# Design review: a nanobody against an Ogataea GSKIP domain-containing protein

Target, a GSKIP domain-containing protein from Ogataea: MDQYYELQQVTREYDEGSFFSKIEVDKNELQIDLTTLECEHYIVKVCENGWYTNTSTQYFPTFESLANHISPRFQQQWLIRVNEKLHAI

Starting nanobody, numbered sequentially along the chain: EVQLVESGGGLVQAGESLRLSCAASGSSISGLVVGWYRQPPGKQREGVAAIFSEGYTRYAESVKGRFAISKANAKNTVYLQMNSLRPEDTAVYYCKVDRIFSSYWGQGTQVTVSS

Backbone model:
Amino acid sequence: MDQYYELQQVTREYDEGSFFSKIEVDKNELQIDLTTLECEHYIVKVCENGWYTNTSTQYFPTFESLANHISPRFQQQWLIRVNEKLHAI
Amino acid sequence: EVQLVESGGGLVQAGESLRLSCAASGSSISGLVVGWYRQPPGKQREGVAAIFSEGYTRYAESVKGRFAISKANAKNTVYLQMNSLRPEDTAVYYCKVDRIFSSYWGQGTQVTVSS
Repeated sequence: MDQYYELQQVTREYDEGSFFSKIEVDKNELQIDLTTLECEHYIVKVCENGWYTNTSTQYFPTFESLANHISPRFQQQWLIRVNEKLHAI
Repeated sequence: EVQLVESGGGLVQAGESLRLSCAASGSSISGLVVGWYRQPPGKQREGVAAIFSEGYTRYAESVKGRFAISKANAKNTVYLQMNSLRPEDTAVYYCKVDRIFSSYWGQGTQVTVSS
């Protein structure tokens, strides 16, 4: 698996500022340095078991499912976008 | 790097059923919106159905009650059950996976409904 590529793709996806205060990939540590809109800081990594943070042993199948778990404001913004996509049908 | 492969299309008679599959690889579709779109001959591509999760689905008015979308996260696959098919359902059917800003499309599978 290409961990750096996965981390980079997620960082580019959410680097718009509306979902997080800060999201930056660190190639040397193979991690994302994440600050939520709640101003909470997380180290995010990915492996074959999924996505995880420095504060938990829980694995998530996607970055979005992890982000939904740790950030209520991400969840609010994300559900708005999900609803828009569903209504486009 | 999500790759999508549609299957299950074919030629059927009006009133029959087909089940389309969209198998995803390269990334999990858990927590993502997956949709089915179709392009009838000579027409623009149109939305058919979308699913985020069980209970969070939408259908085009023309297919409500006849088509059912479902997601099997363990198989990384989305299905479209198409019942009571009509000639106007004839189209190439495409699977689409959406992140917030990025989208990934399959190559499509042909469904032809004869009268």

All structures and binding effects here are computed predictions, not measurements.

## 1. S30->A, D98->L and R99->S

When introduced into the starting binder, S30->A, D98->L and R99->S are predicted to impair binding. In the parent sequence, S30 meets target P61 and T62, D98 lies against target K85, and R99 forms a salt bridge with target E64. The mutant cannot be placed reliably, so losing that charge pair is only one possible cause.

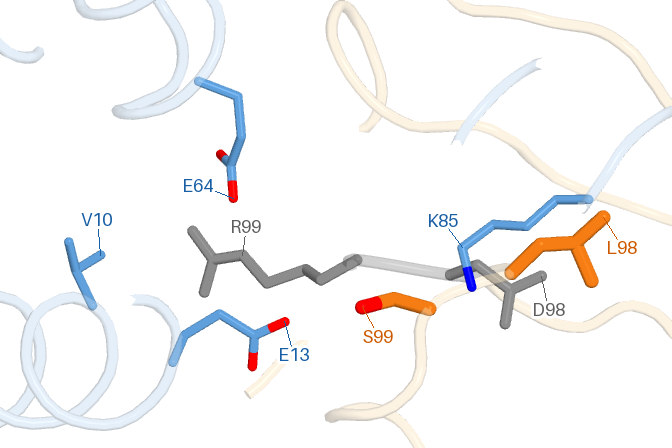
R99->S and D98->L overlaid on the parent pose, with old side chains gray, new ones orange, and target V10, E13, E64 and K85 blue. Each close-up shows one of several predicted models, with close polar atoms joined by dashes; a bond that most other predictions lack is treated as absent in the text.

## 2. F101->Y

Under F101->Y, the predicted affinity does not move appreciably. This CDR3 residue keeps its backbone hydrogen bond to target E13, but exchanges packing against target E16, F19 and R81 for a hydrogen bond to R81. The gain and loss plausibly cancel, and the parent sequence stays.

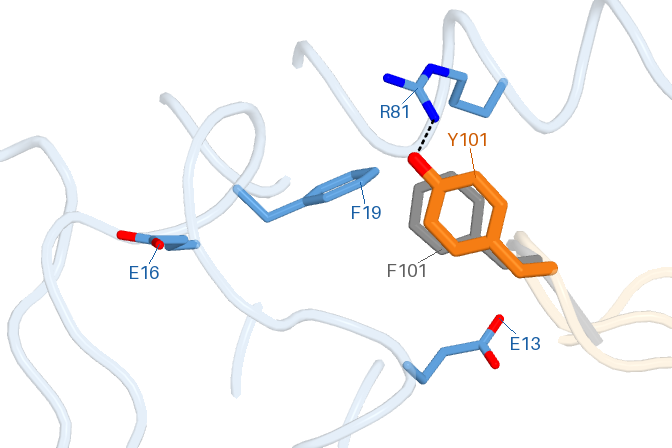
F101->Y beside target E13, E16, F19 and R81.

## 3. F52->N and I100->V

Following F52->N and I100->V, the binder is expected to bind less tightly. F52 in CDR2 covers target W78 and V82, while I100 in CDR3 sits among target Y14, F19, W78 and R81. Both edits remove nonpolar surface, which may explain the loss, although the mutant has no dependable pose. Neither is kept.

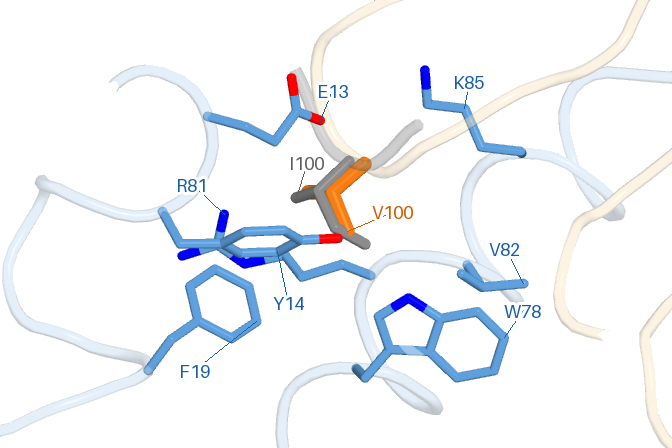
I100->V among target Y14, F19, W78 and R81.

## 4. S28->V, L32->Q and D98->S

With S28->V, L32->Q and D98->S in place, predicted binding is far weaker than for the parent sequence, which stands. The original residues touch target P61, E64 and K85, respectively. Removing an acid beside that lysine could be costly, but the modelled complex is too uncertain to blame any one edit.

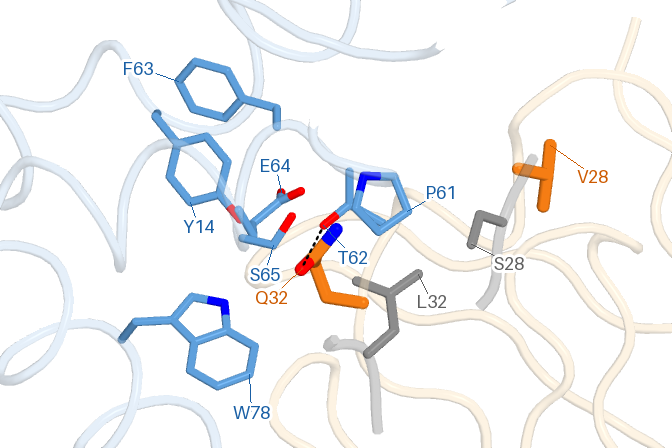
L32->Q and S28->V near target P61, T62 and E64.

## 5. L32->F, Y59->Q and R99->D

When introduced together, L32->F, Y59->Q and R99->D impair predicted binding and are dropped. In the parent sequence, L32 and R99 both contact target E64, and Y59 grazes target I89. No reliable pose emerges, though an aspartate at 99 would plausibly be repelled by target E13 and E64.

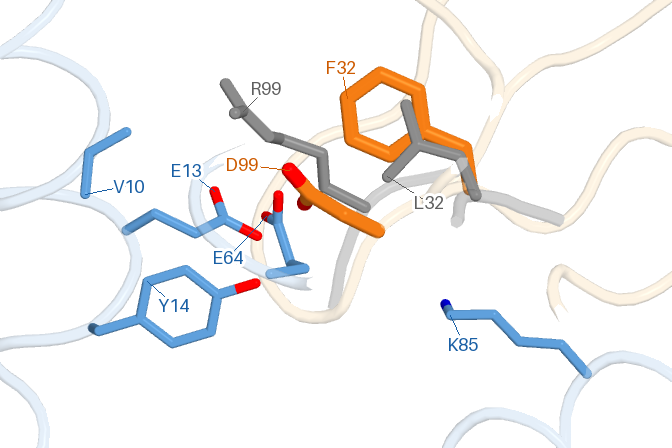
R99->D and L32->F overlaid on the parent pose, near target E13, E64 and K85.

## 6. G31->D and F101->Y

Under G31->D and F101->Y, the computed affinity moves upward, and this mutant becomes the parent sequence. G31 in CDR1 only brushes the target, whereas D31 hydrogen-bonds to target T62 and rests against W78. Binder Y101 again bonds to target R81. Elsewhere, binder E1 and F52 gain contacts with target Y5 and L86, while S30 loses its bond to target T62 and L32 eases off target E64. Since F101->Y alone is neutral, D31 is the likelier source of the gain.

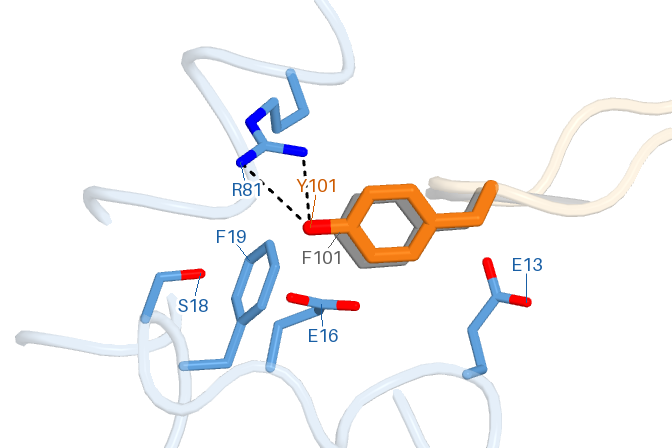
F101->Y with target E13, E16, S18, F19 and R81.

## 7. S53->N and I100->V

Following S53->N and I100->V, the binder is predicted to bind about as tightly as the parent sequence, which is retained. Position 53 in CDR2 makes no lasting contact either way. V100 preserves the backbone hydrogen bonds to target E13 and K85 and picks up packing with E13 and W78, though binder D31 and F52 lose touch with that tryptophan. Valine appears tolerated, which casts suspicion on F52->N in mutant 3.

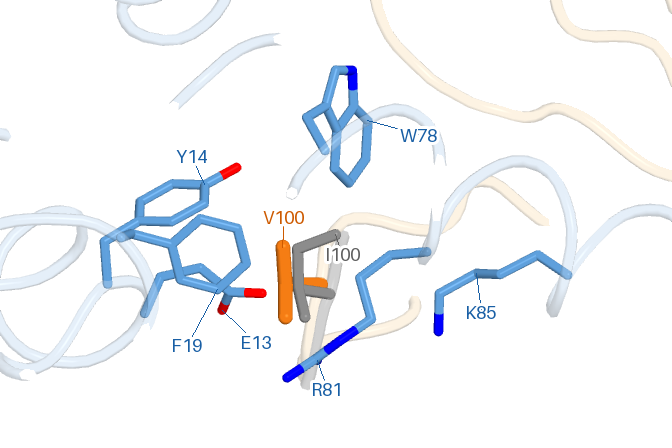
I100->V with target E13, Y14, F19, W78 and K85.

## 8. S30->R, Y56->M and I100->V

With S30->R, Y56->M and I100->V in place, modelled binding is stronger than for the parent sequence, and all three carry forward. R30 in CDR1 settles against target P61 and M56 in CDR2 against target L86, where their predecessors make only glancing contact. V100 keeps its backbone bonds, and binder Y101 gains a hydrogen bond to target D15. Long, flexible side chains at 30 and 56 may reach these nonpolar surfaces better, but neither edit is isolated.

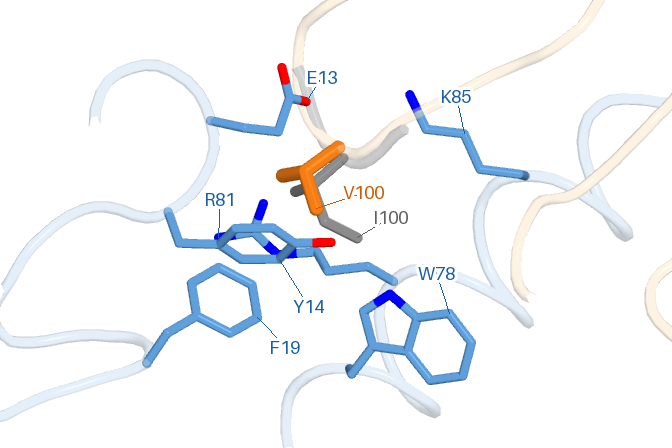
I100->V beside target E13, Y14, F19, R81 and K85.

## 9. D31->R and L32->R

When introduced into this binder, D31->R and L32->R severely impair predicted binding and are discarded. D31 bonds to target T62 and fits against E64 and W78, while binder L32 scarcely reaches the target. Arginines might seem suited to target E64, yet no trustworthy pose results. Their bulk may not fit where the short aspartate does.

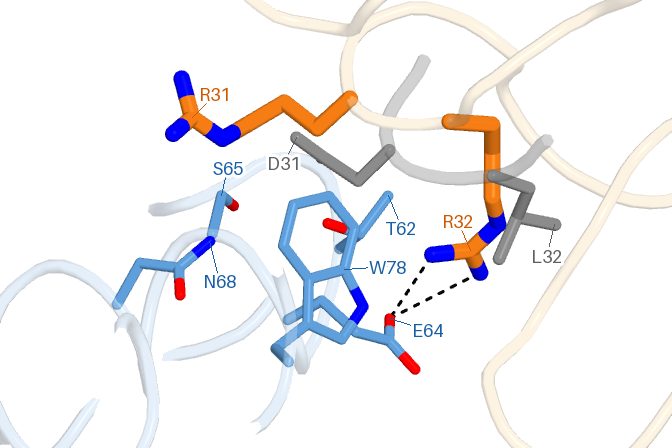
D31->R and L32->R near target T62, E64, S65 and W78.

## 10. R30->I, A50->W and R58->Q

Under R30->I, A50->W and R58->Q, the predicted affinity moves sharply downward, so the parent sequence stays. I30 loses target P61, W50 loses target I89, and Q58 keeps only a trace of the arginine's hold on target L86 and H87. The binder shifts, and its framework Y37 also leaves target I89. Tryptophan may crowd the space that alanine leaves for that isoleucine. New contacts, including a salt bridge from binder D98 to target K85, do not compensate.

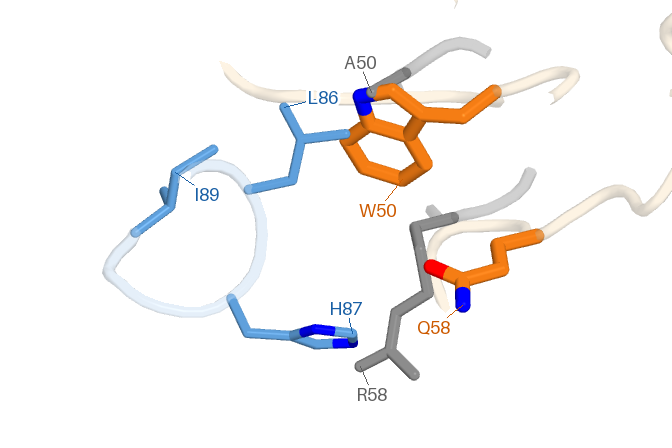
R58->Q and A50->W beside target L86, H87 and I89.

## 11. R58->F

Following R58->F, the binder is expected to hold the target less tightly, and the edit is not kept. The ring at this CDR2 position lies against target L86, H87 and I89, but cannot reproduce the arginine's hydrogen bond to H87. Binder Y101 also loses its bond to target D15. Extra nonpolar contact seems a poor substitute for hydrogen bonding here.

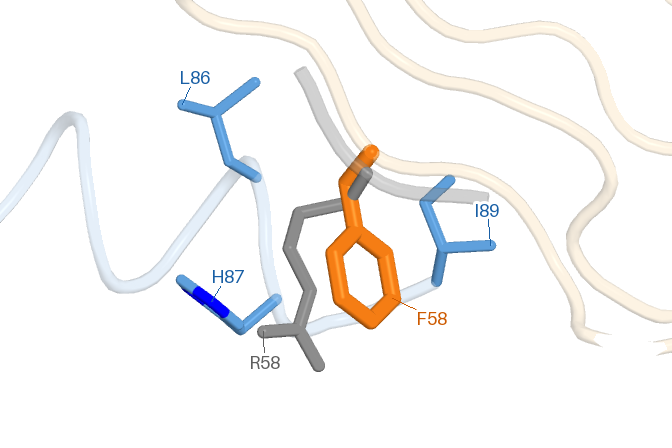
R58->F beside target L86, H87 and I89.

## 12. G55->A, Y101->F and S102->T

With G55->A, Y101->F and S102->T in place, predicted binding is about the same as for the parent sequence, which remains. Position 55 has no steady partner. F101 gives up target D15 for packing with E16, F19 and R81, echoing the even exchange in mutant 2. Binder T102 retains a hydroxyl and, like serine, bonds to target E13 through backbone and side chain.

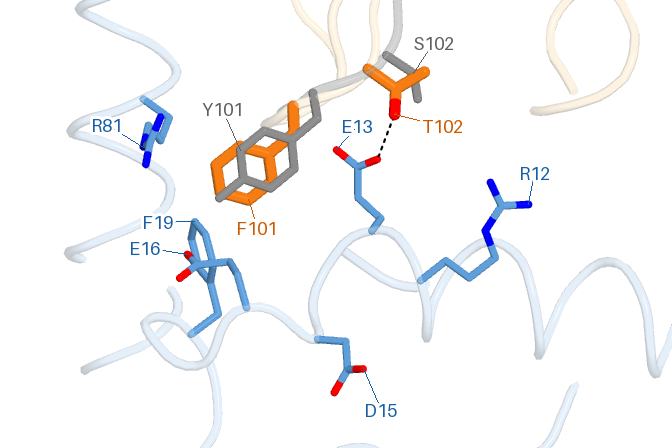
Y101->F and S102->T with target E13, D15, E16, F19 and R81.

## 13. Y101->P

When introduced alone, Y101->P greatly impairs computed binding and is rejected. Y101 bonds to target D15 through its side chain and to target E13 through its backbone. Proline lacks an amide hydrogen and restricts the loop's shape. No pose is reliable, but since phenylalanine manages without the side-chain bond, the backbone is the likely problem.

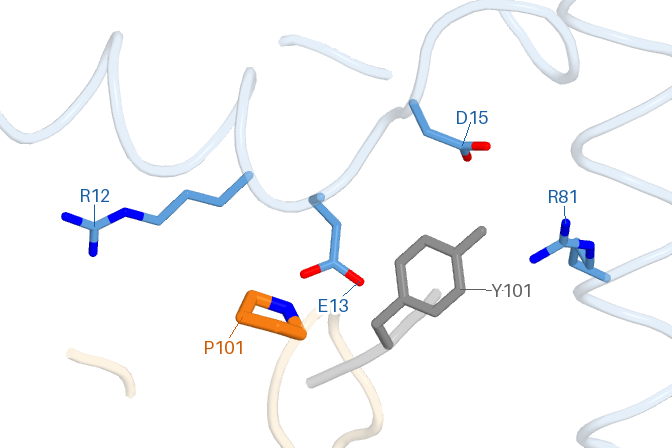
Y101->P overlaid on the parent pose, near target R12, E13, D15 and R81.

## 14. L32->M, T57->I and S102->T

Under L32->M, T57->I and S102->T, the modelled affinity rises, giving a new parent sequence. Neither M32 in CDR1 nor I57 in CDR2 touches the target consistently, and T102 repeats the serine's bonds to target E13. Binder Y101 gains packing with target F19 and R81, while V100 loses some with target E13. These contacts do not clearly explain the gain.

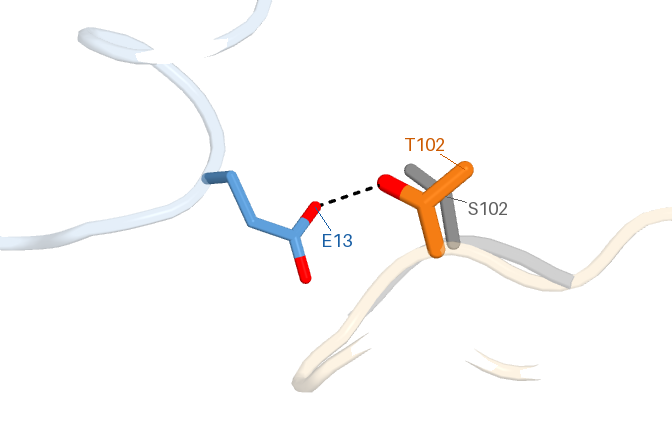
S102->T beside target E13.

## 15. T102->I

Following T102->I, the binder is predicted to bind less tightly, so threonine stays. Isoleucine keeps the backbone bond to target E13 but offers its carboxylate no hydroxyl. Binder Y101 also loses its packing with target F19 and R81. Because serine and threonine both supply the side-chain bond, the hydroxyl appears to be what matters.

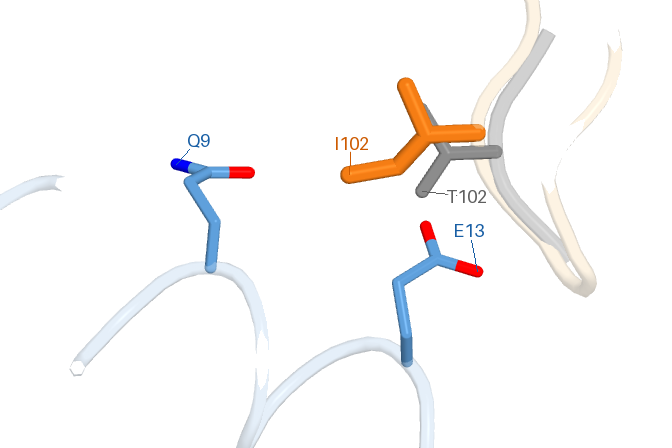
T102->I beside target Q9 and E13.

## 16. R30->K

With R30->K in place, computed binding is weaker than for the parent sequence, and arginine is retained. Lysine keeps both the charge and the contact with target P61. Further away, binder V33 and F52 lose target L86, and binder Y101 loses target F19. The binder may sit a little differently, but the local contacts do not account for the result.

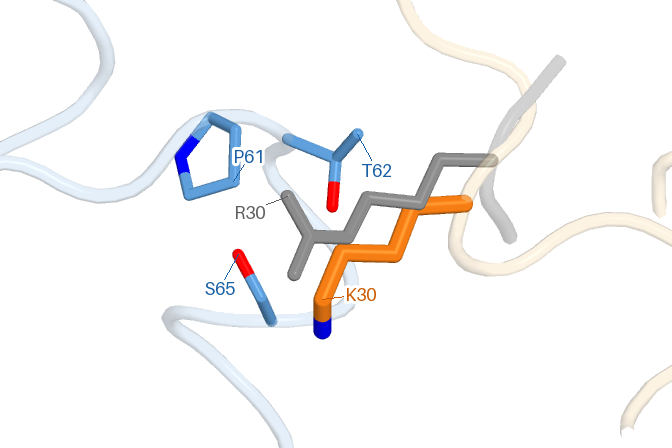
R30->K near target P61, T62 and S65.

## 17. F52->V, R99->G and Y101->K

When introduced together, F52->V, R99->G and Y101->K have essentially no effect on predicted binding and are not adopted. V52 keeps target L86 but loses W78 and V82, and binder G99 forfeits the salt bridge to target E64. K101 forms a salt bridge with target D15 and a hydrogen bond to the backbone of target R12. These gains may offset the losses, and neither F52 nor R99 looks indispensable.

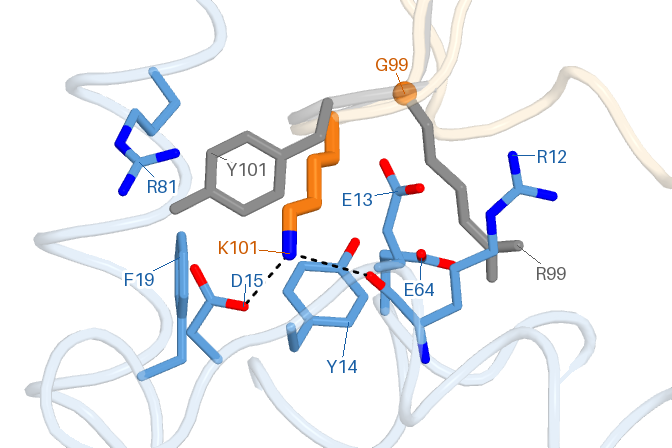
Y101->K and R99->G with target R12, E13, D15 and E64.

## 18. R58->K, R99->Q and Y101->R

Under R58->K, R99->Q and Y101->R, the predicted affinity falls steeply, leaving the parent sequence unchanged. Before the edits, R58 lies along target L86, H87 and I89, R99 pairs with target E64, and Y101 bonds to target D15 and R81. With separate patches altered at once and no credible pose, this mutant alone cannot identify the cause.

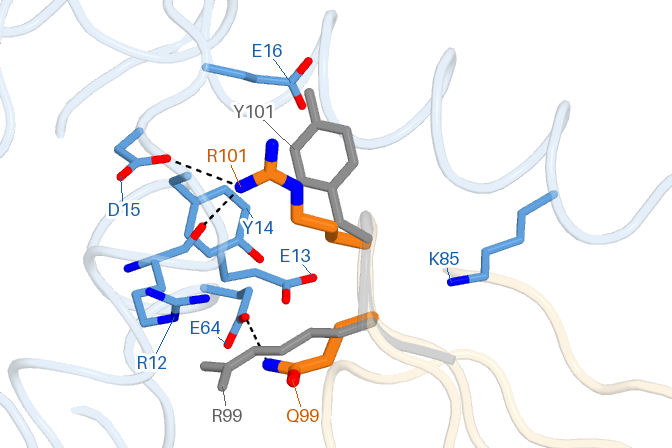
Y101->R and R99->Q with target E13, D15, E64 and K85.

## 19. Y101->R

Following Y101->R alone, the binder is expected to bind more tightly, and the edit is kept. R101 preserves the backbone bond and packing with target E13. It gives up the tyrosine's contacts with target F19 and R81 but forms a salt bridge with D15, as lysine does in mutant 17. A positive charge seems to suit this acidic stretch better than a ring. The loss in mutant 18 therefore probably comes from R58->K, R99->Q or both.

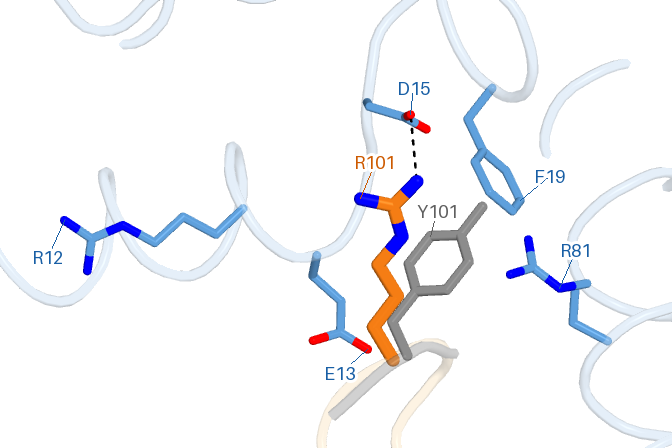
Y101->R with target R12, E13, D15, F19 and R81.

## What the predictions favor

Mutant 19 is the best design, with a confidently modelled interface and far better predicted binding than the start. It carries S30->R, G31->D, L32->M, Y56->M, T57->I, I100->V, F101->R and S102->T.

Final sequence: EVQLVESGGGLVQAGESLRLSCAASGSSIRDMVVGWYRQPPGKQREGVAAIFSEGMIRYAESVKGRFAISKANAKNTVYLQMNSLRPEDTAVYYCKVDRVRTSYWGQGTQVTVSS

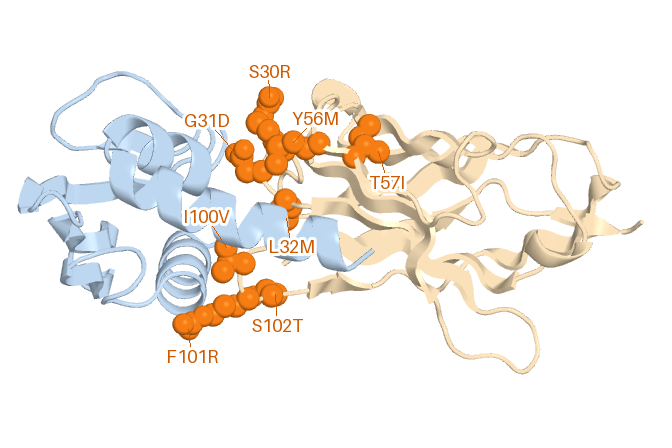
The final complex, with the target pale blue, the binder pale orange and side chains that differ from the start as orange spheres.

The predictions favor a CDR3 whose backbone at 100 to 102 hydrogen-bonds to target E13. Position 100 takes valine or isoleucine against target Y14 and F19, 101 does best with an arginine reaching target D15, and 102 prefers a small hydroxyl side chain. Binder D98 beside target K85 and R99 paired with target E64 are worth keeping, though neither is edited alone.

Along the target's C-terminal stretch, from W78 to I89, the favored surface is mostly nonpolar: binder V33, Y37, F52 and M56, with a small A50. Binder R58 adds a hydrogen bond to target H87. In CDR1, the models favor an aspartate at 31 to bond with target T62, and arginine over lysine at 30 for reasons that remain unclear.

The clearest predicted liabilities are proline at 101, isoleucine at 102 and phenylalanine at 58, each of which removes a hydrogen-bond donor. Tryptophan at 50, paired arginines at 31 and 32, asparagine at 52 and an acid at 99 also look unfavorable, although that evidence comes only from combined edits.